Side-chain replacements in a minibinder against a DUF192 protein

The target is a bacterial DUF192 domain-containing protein: MNFFQTFLLLWLVGPLLQAGGLAKLTIGDHALVVELATEPQEQVNGLMNRASLNADHGMLFIFPQPKQAYFWMHNTSIPLDVAFLDPDGTILEILPLVPFEEKRVVSKSSQVAYAIETNRDWFASRNIKAGDQVKGLPRN

The starting minibinder was: DDEEEDEQIEQVMEVMERMIEAFENGDPDGVPASGGFVVSDEEDLERLKKALEKLIEKKKAKQQ

A model of the two together, with the target as the first chain:
């Protein structure tokens, strides 16, 4: 059994806390496959206890109403960045998330409708920054 | 694997319980905020409590 098959099997396990569905997002010429976290338990679970995240994969958090966003890295070993997006899918800011850090990272904006977690440096290495538009977001 | 899923569920429930306690005690700076979910008002609290009740019921059903 190769590593690819092992990742697929792990991805299909754990339906009680598994993030809903998948979506493909596009930012400029760059694609990202995201797991959707919509329900409270999915968002609380996040990427906790995951050993790794595929290079062009992430997690999309969808909030029912725009709000100030708070993120921490409780039980989260993967070095991550988080992008906060307004309701139109515009990136407001991108912040680093430090493995196992429980001090909250808090958005400056109170208009955050989506958040995207990626591997550390995924945005920066692609010259993606605040002001860029994310396409493919599921609509409320 | 049932044992790994049960441990993960317990960890999630523990965080959810801490969020409820912090909000009800009026300590917004002490509120855990995992994966972007945070209790900022009564609607968030209600959503969190309902989600916690569902996890408790599912856990009890697995203990049969």
């Amino acid at each position: 059994m190769n590593f690819f098959q092992t990742f697929l099997l792990l991805w299909l396990v754990g339906p009680l806390l598994q993030a809903g569905g998948l979506a493909k997002l596009t930012i400029g010429d760059h694609a990202l496959v995201v797991e959707l976290a919509t329900e409270p338990q999915e968002q609380v679970n996040g990427l906790m206890n995951r050993a790794s995240l595929n290079a062009d994969h992430g997690m999309l958090f969808i909030f029912p109403q725009p709000k100030q966003a708070y993120f921490w890295m409780h039980n989260t070993s993967i070095p991550l960045d988080v992008a906060f997006l307004d309701p139109d899918g515009t990136i407001l800011e991108i912040l680093p998330l430090v493995p196992f850090e429980e001090k909250r990272v808090v958005s400056k904006s109170s208009q955050v409708a989506y958040a995207i977690e990626t591997n550390r440096d995924w945005f920066a290495s692609r010259n993606i920054k605040a002001g860029d538009q994310v396409k493919g977001l599921p609509r409320n | 694997d049932d044992e790994e899923e049960d441990e993960q569920i317990e960890q999630v429930m523990e965080v959810m319980e801490r969020m409820i306690e912090a909000f009800e005690n009026g300590d917004p700076d002490g509120v855990p905020a995992s994966g972007g979910f945070v209790v900022s008002d009564e609607e968030d609290l209600e959503r969190l409590k309902k989600a916690l009740e569902k996890l408790i019921e599912k856990k009890k059903a697995k203990q049969q």

All structures and effects on binding described here were computed predictions, and none was measured.

1. K62L left predicted binding about the same. This position in the binder's second helix made no lasting contact with the target as either lysine or leucine, which probably explains why losing the charge mattered little. The starting sequence remained the working design.

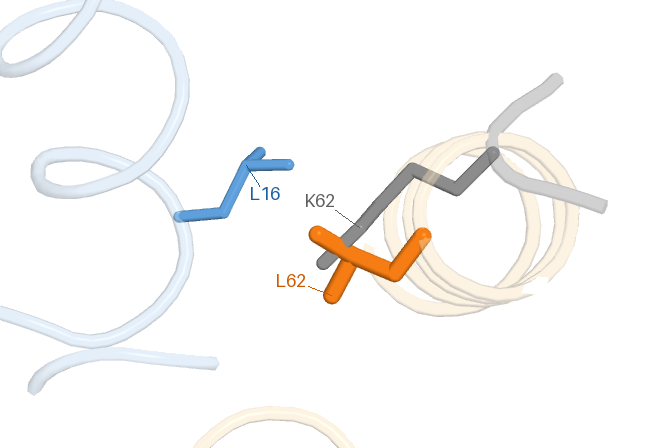
K62L near target L16, with the old side chain in gray, the new one in orange and target residues in blue. The close-ups each come from a single predicted structure, whose polar contacts are dashed; the discussion ignores those that don't recur across predictions.

2. D29N came out roughly level in the prediction and was not kept. In the binder's loop, D29 had formed a salt bridge with target R104, whereas N29 hydrogen-bonded to it through the backbone. Binder P28 lost its own backbone bond to R104. The charge pair appeared dispensable.

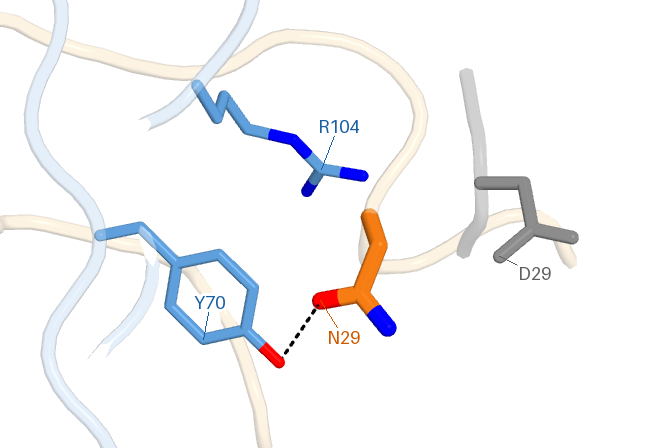
D29N with target Y70 and R104, the old binder laid onto the new pose.

3. P28Y+A33V was predicted to impair binding severely. In the loop, P28 had made a backbone hydrogen bond to target R104, and A33 had rested against target Y70. The mutant could not be placed reliably on the target. Losing proline's rigidity or crowding position 33 might have been responsible, but the replacements were not separated.

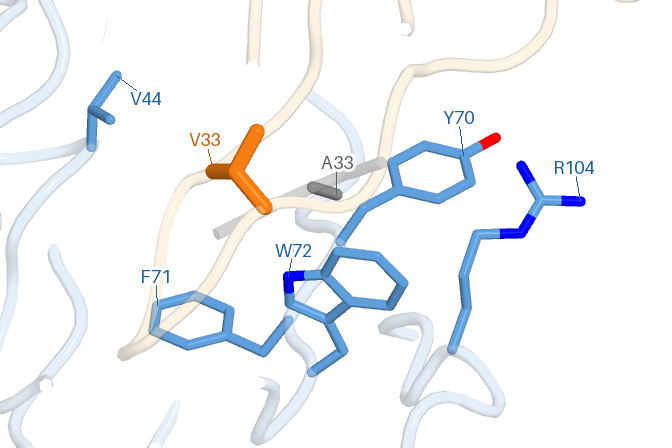
A33V with target V44, Y70, F71, W72 and R104.

4. V15L was predicted to improve binding and became the working design. Valine in the first helix had touched target V44 and W72; the longer leucine also reached M48 and H74, apparently filling this largely hydrophobic patch better. Binder R47 gained contact with target P64, while the loop lost the P28 and D29 links to target R104 and the G35 backbone bond to target Q43.

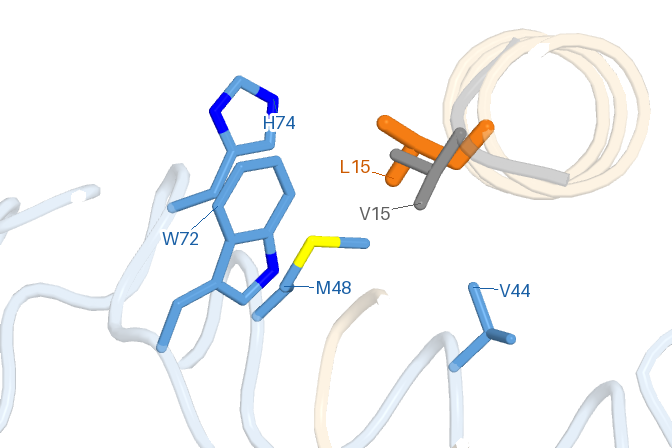
V15L with target V44, M48, W72 and H74.

5. I9M came out behind in the prediction. Neither side chain at this first-helix position touched the target consistently in this comparison. Binder Q11 lost its hydrogen bond to target N75, but the local contacts offered no clear explanation.

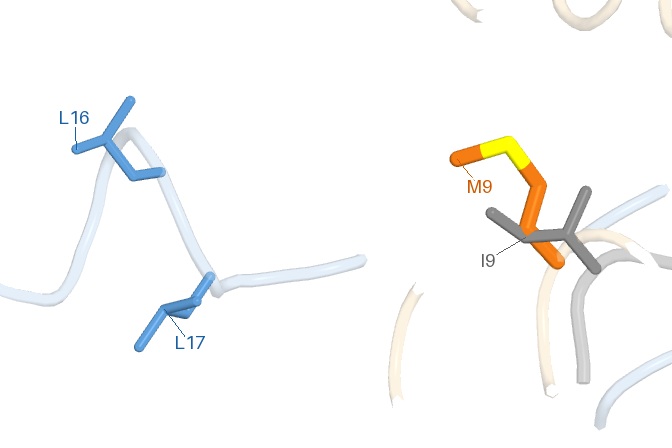
I9M with target L16 and L17.

6. I9V+L55N fell far behind the working design in the prediction, although V9 picked up contact with target L16 and L17. In the second helix, L55 had only grazed target Q41, and N55 grazed L16 and Q41. Asparagine is polar and a poor helix former, so it may have unsettled the binder, though neither replacement was tried alone.

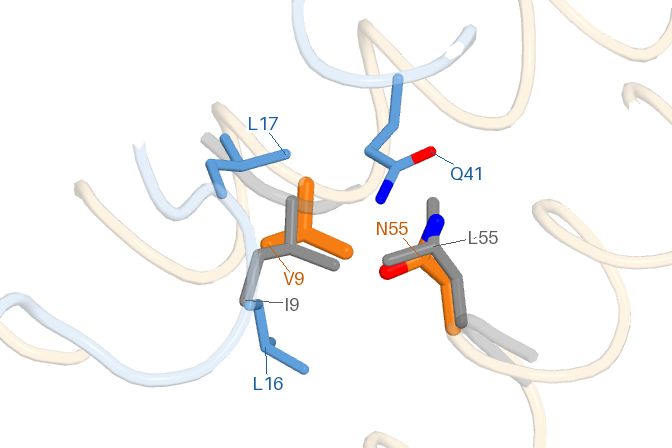
I9V+L55N with target L16, L17 and Q41.

7. A51M was predicted to weaken binding greatly. The small alanine in the second helix had sat against target P40, while methionine lay against L16 and Q41 instead. Binder F37 also lost contact with target Q43, and binder R47 with target P64. This suggested that a long side chain disturbed a close fit.

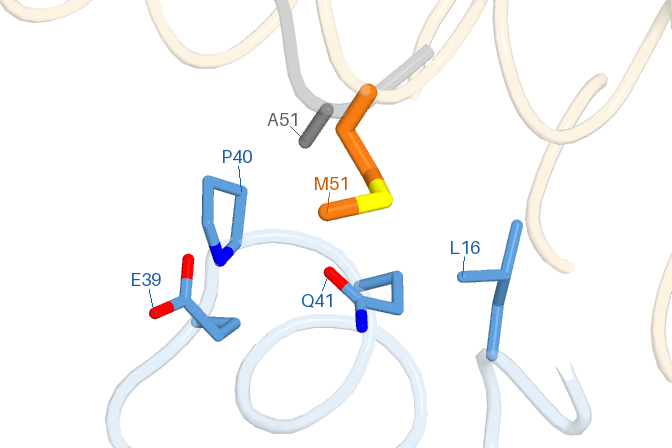
A51M with target L16, E39, P40 and Q41.

8. With A51K+K62R, predicted binding dropped sharply. K51 formed a salt bridge with target E39 and touched Q41 but left P40, and position 62 still made no lasting contact. Binder Q8 lost its hydrogen bond to target N45, and binder M16 came away from target Q41 and V44. Although K62R was also present, the result fitted a need for a small residue at 51.

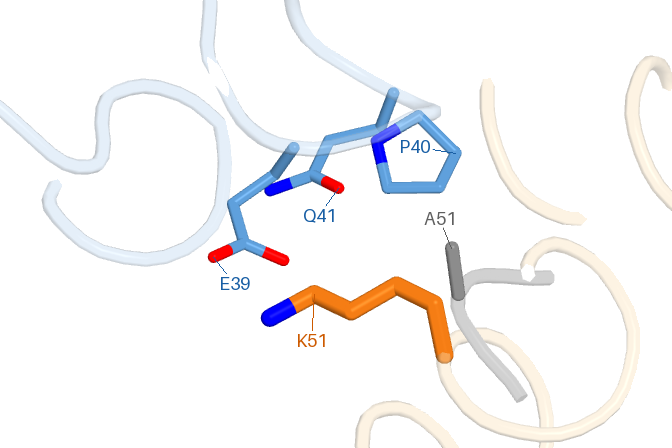
A51K with target E39, P40 and Q41.

9. L15F came out far behind in the prediction. Phenylalanine kept leucine's contacts with target V44, M48 and H74 but lost W72. Since leucine had beaten valine here, the site seemed to have an optimal size and shape, which a rigid aromatic ring did not match.

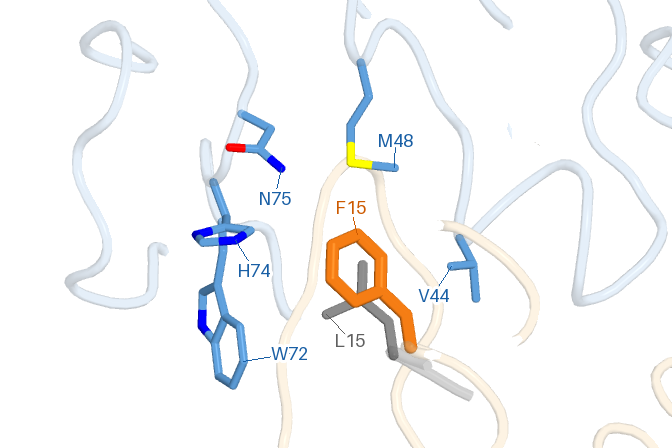
L15F with target V44, M48, W72, H74 and N75.

10. G35M was predicted to impair binding heavily. In the working design, this loop glycine had made a backbone-to-backbone hydrogen bond with target W72. Methionine touched target G46 and F61 but lost that bond, and binder F37 left target V44. Glycine's small size and flexibility probably let the two main chains meet.

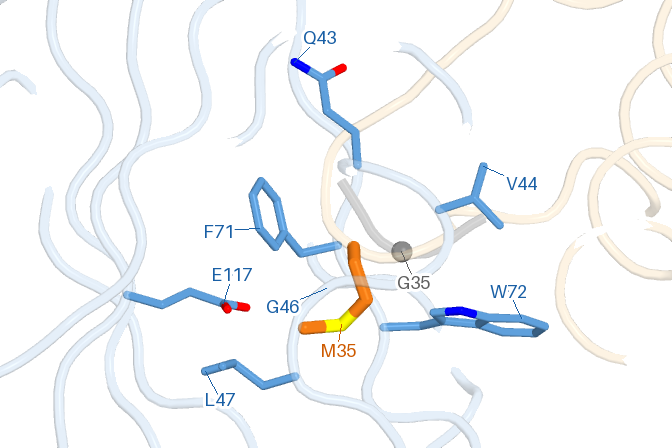
G35M with target Q43, V44, G46, L47, F71, W72 and E117.

11. A33G+L48I came out behind in the prediction. Loop residue A33 had touched target Y70 and bonded through its backbone to R104; glycine traded these for a backbone bond to target W72. In the second helix, I48 met target P40, which leucine had only brushed. Binder Q11 lost target N75, and binder L15 lost W72. A looser loop was a plausible cause, but neither replacement was isolated.

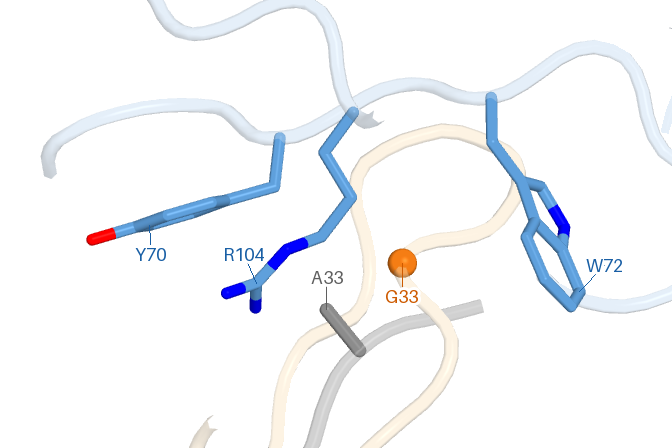
A33G with target Y70, W72 and R104.

12. Q11L was predicted to impair binding. From the first helix, glutamine had hydrogen-bonded to target N49 and N75. Leucine, with no polar group to offer them, lay against target M48 instead, and binder F37 lost target Q43 and V44. The new hydrophobic contact apparently did not make up for these losses.

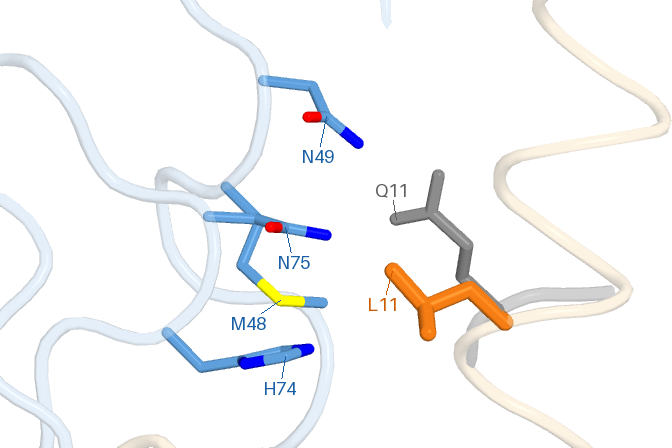
Q11L with target M48, N49, H74 and N75.

13. V31A also trailed the working design in the prediction. This loop valine had leaned on target Y70 and made a backbone hydrogen bond to R104, and alanine held neither contact. The branched side chain may have positioned the backbone as well as covering part of the tyrosine.

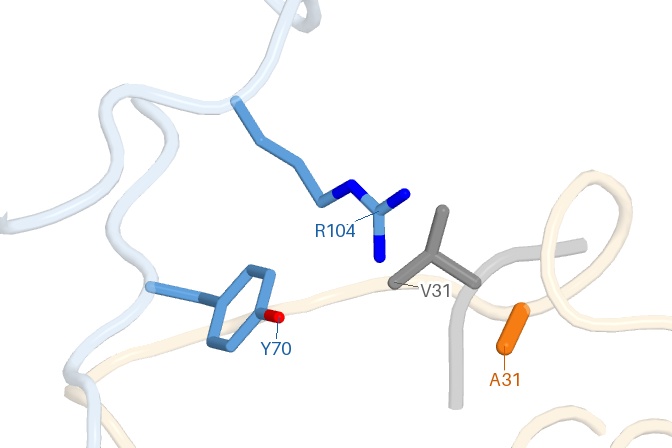
V31A with target Y70 and R104.

14. Q11E+M16F brought a large predicted loss of binding. Both sat in the first helix. E11 kept the hydrogen bonds to target N49 and N75 and added M48, while F16 kept methionine's contacts with target Q41 and V44 and added P40. Binder Q8 lost its bond to target N45. The contacts explained little, and either the new charge or the added bulk could have been costly.

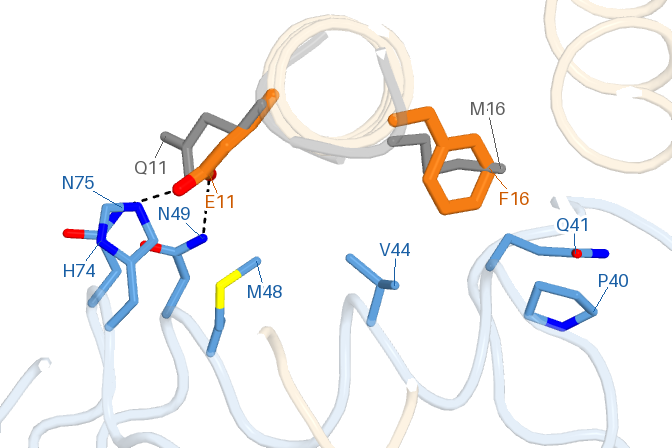
Q11E+M16F with target P40, Q41, V44, M48, N49, H74 and N75.

15. V38S came out ahead in the prediction and joined V15L in the working design. Valine in the loop had simply rested on target Y70. Serine kept that contact and hydrogen-bonded to target K67 through both backbone and side chain. A small hydroxyl-bearing residue seemed better suited to the neighboring lysine than a purely hydrophobic one.

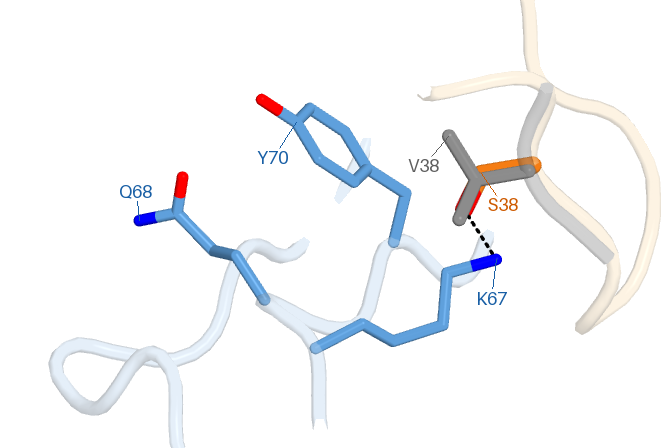
V38S with target K67, Q68 and Y70.

16. L15F+R47L was predicted to impair binding drastically, and no dependable bound arrangement emerged. L15 had filled the patch around target V44, M48, W72 and H74. R47, in the second helix, had bonded to the backbone of target T38 and lain against P40 and P64. Leucine could not supply that hydrogen bond, but L15F had already done badly alone, so the effect of R47L stayed unknown.

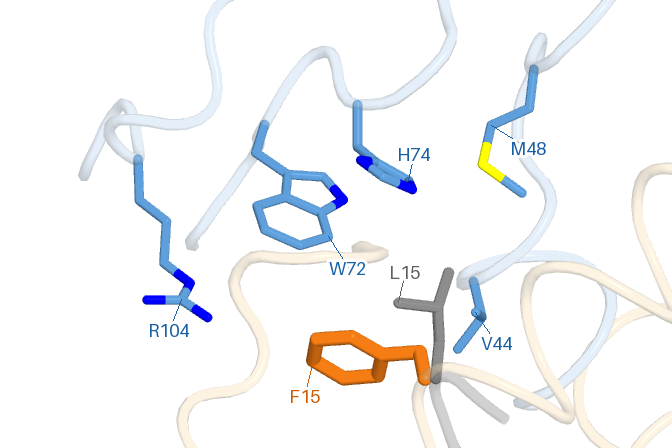
L15F with target V44, M48, W72, H74 and R104, the mutant laid onto the earlier design's pose.

17. A33S+S34A was predicted to improve binding, and both loop replacements entered the working design. S33 kept alanine's contact with target Y70 and its backbone bond to R104, and its hydroxyl added a hydrogen bond to R104. A34 gave up serine's hydrogen bond to target W72 but still sat against it. Binder M16 lost target V44. Moving the hydroxyl toward the arginine may have helped, though the credit belonged to the pair.

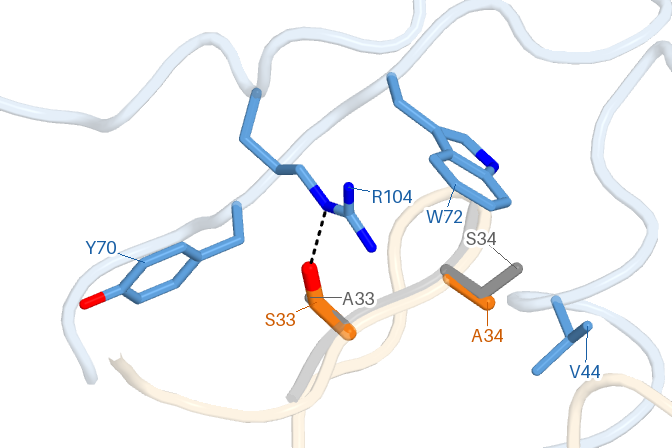
A33S+S34A with target V44, Y70, W72 and R104.

18. M16N came out far behind in the prediction and was dropped. Methionine in the first helix had lain against target Q41, whereas the mutant had no reliable placement on the target. The short, polar asparagine may have removed useful packing or weakened the helix.

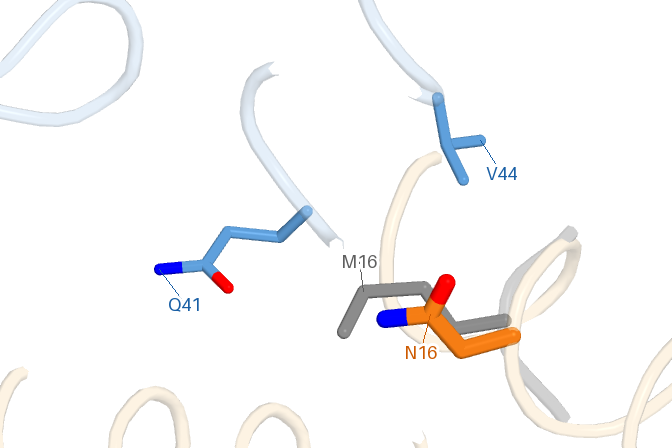
M16N with target Q41 and V44.

The best design overall carried V15L+A33S+S34A+V38S and came out far ahead of the start, with a confidently predicted interface: DDEEEDEQIEQVMELMERMIEAFENGDPDGVPSAGGFSVSDEEDLERLKKALEKLIEKKKAKQQ

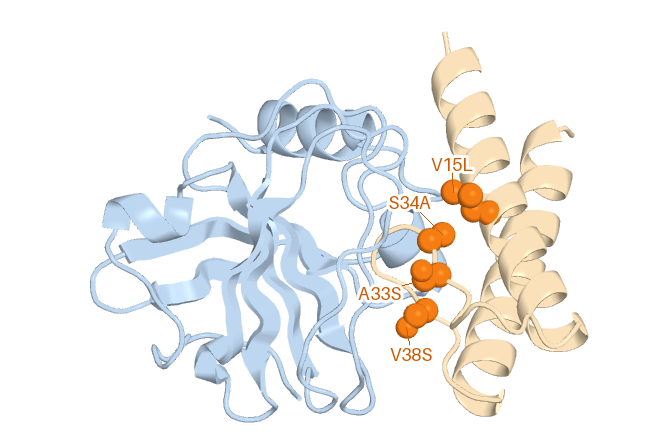
The whole final complex, with the target in pale blue, the binder in pale orange and side chains that differ from the start as orange spheres.

Against this target, the predictions favored a medium-sized aliphatic residue at binder position 15, facing target V44, M48 and W72: leucine beat both valine and phenylalanine. Nearby in the first helix, they favored glutamine at 11 for target N49 and N75, methionine at 16 against target Q41, and isoleucine over methionine at 9. Binder Q8 and V12 also engaged the target around L17 and N45 but were never varied.

In the binder's loop, the predictions favored valine at 31 against target Y70, the S33 and A34 pair facing target R104 and W72, glycine at 35 for backbone pairing with W72, and serine at 38 for target K67. The untested binder G36 and F37 met the target around Q43.

In the second helix, they favored alanine at 51 against target P40. Binder D44 paired with target K67 and binder R47 with the backbone of target T38, though neither was tested in isolation. The replacements at binder 29 and 62 made little difference when tried alone.

The predictions argued against long side chains at binder 35 and 51, phenylalanine at 15, asparagine at 16, leucine at 11 and alanine at 31. New contacts, even a salt bridge, generally brought no predicted benefit when they displaced existing close packing or hydrogen bonds.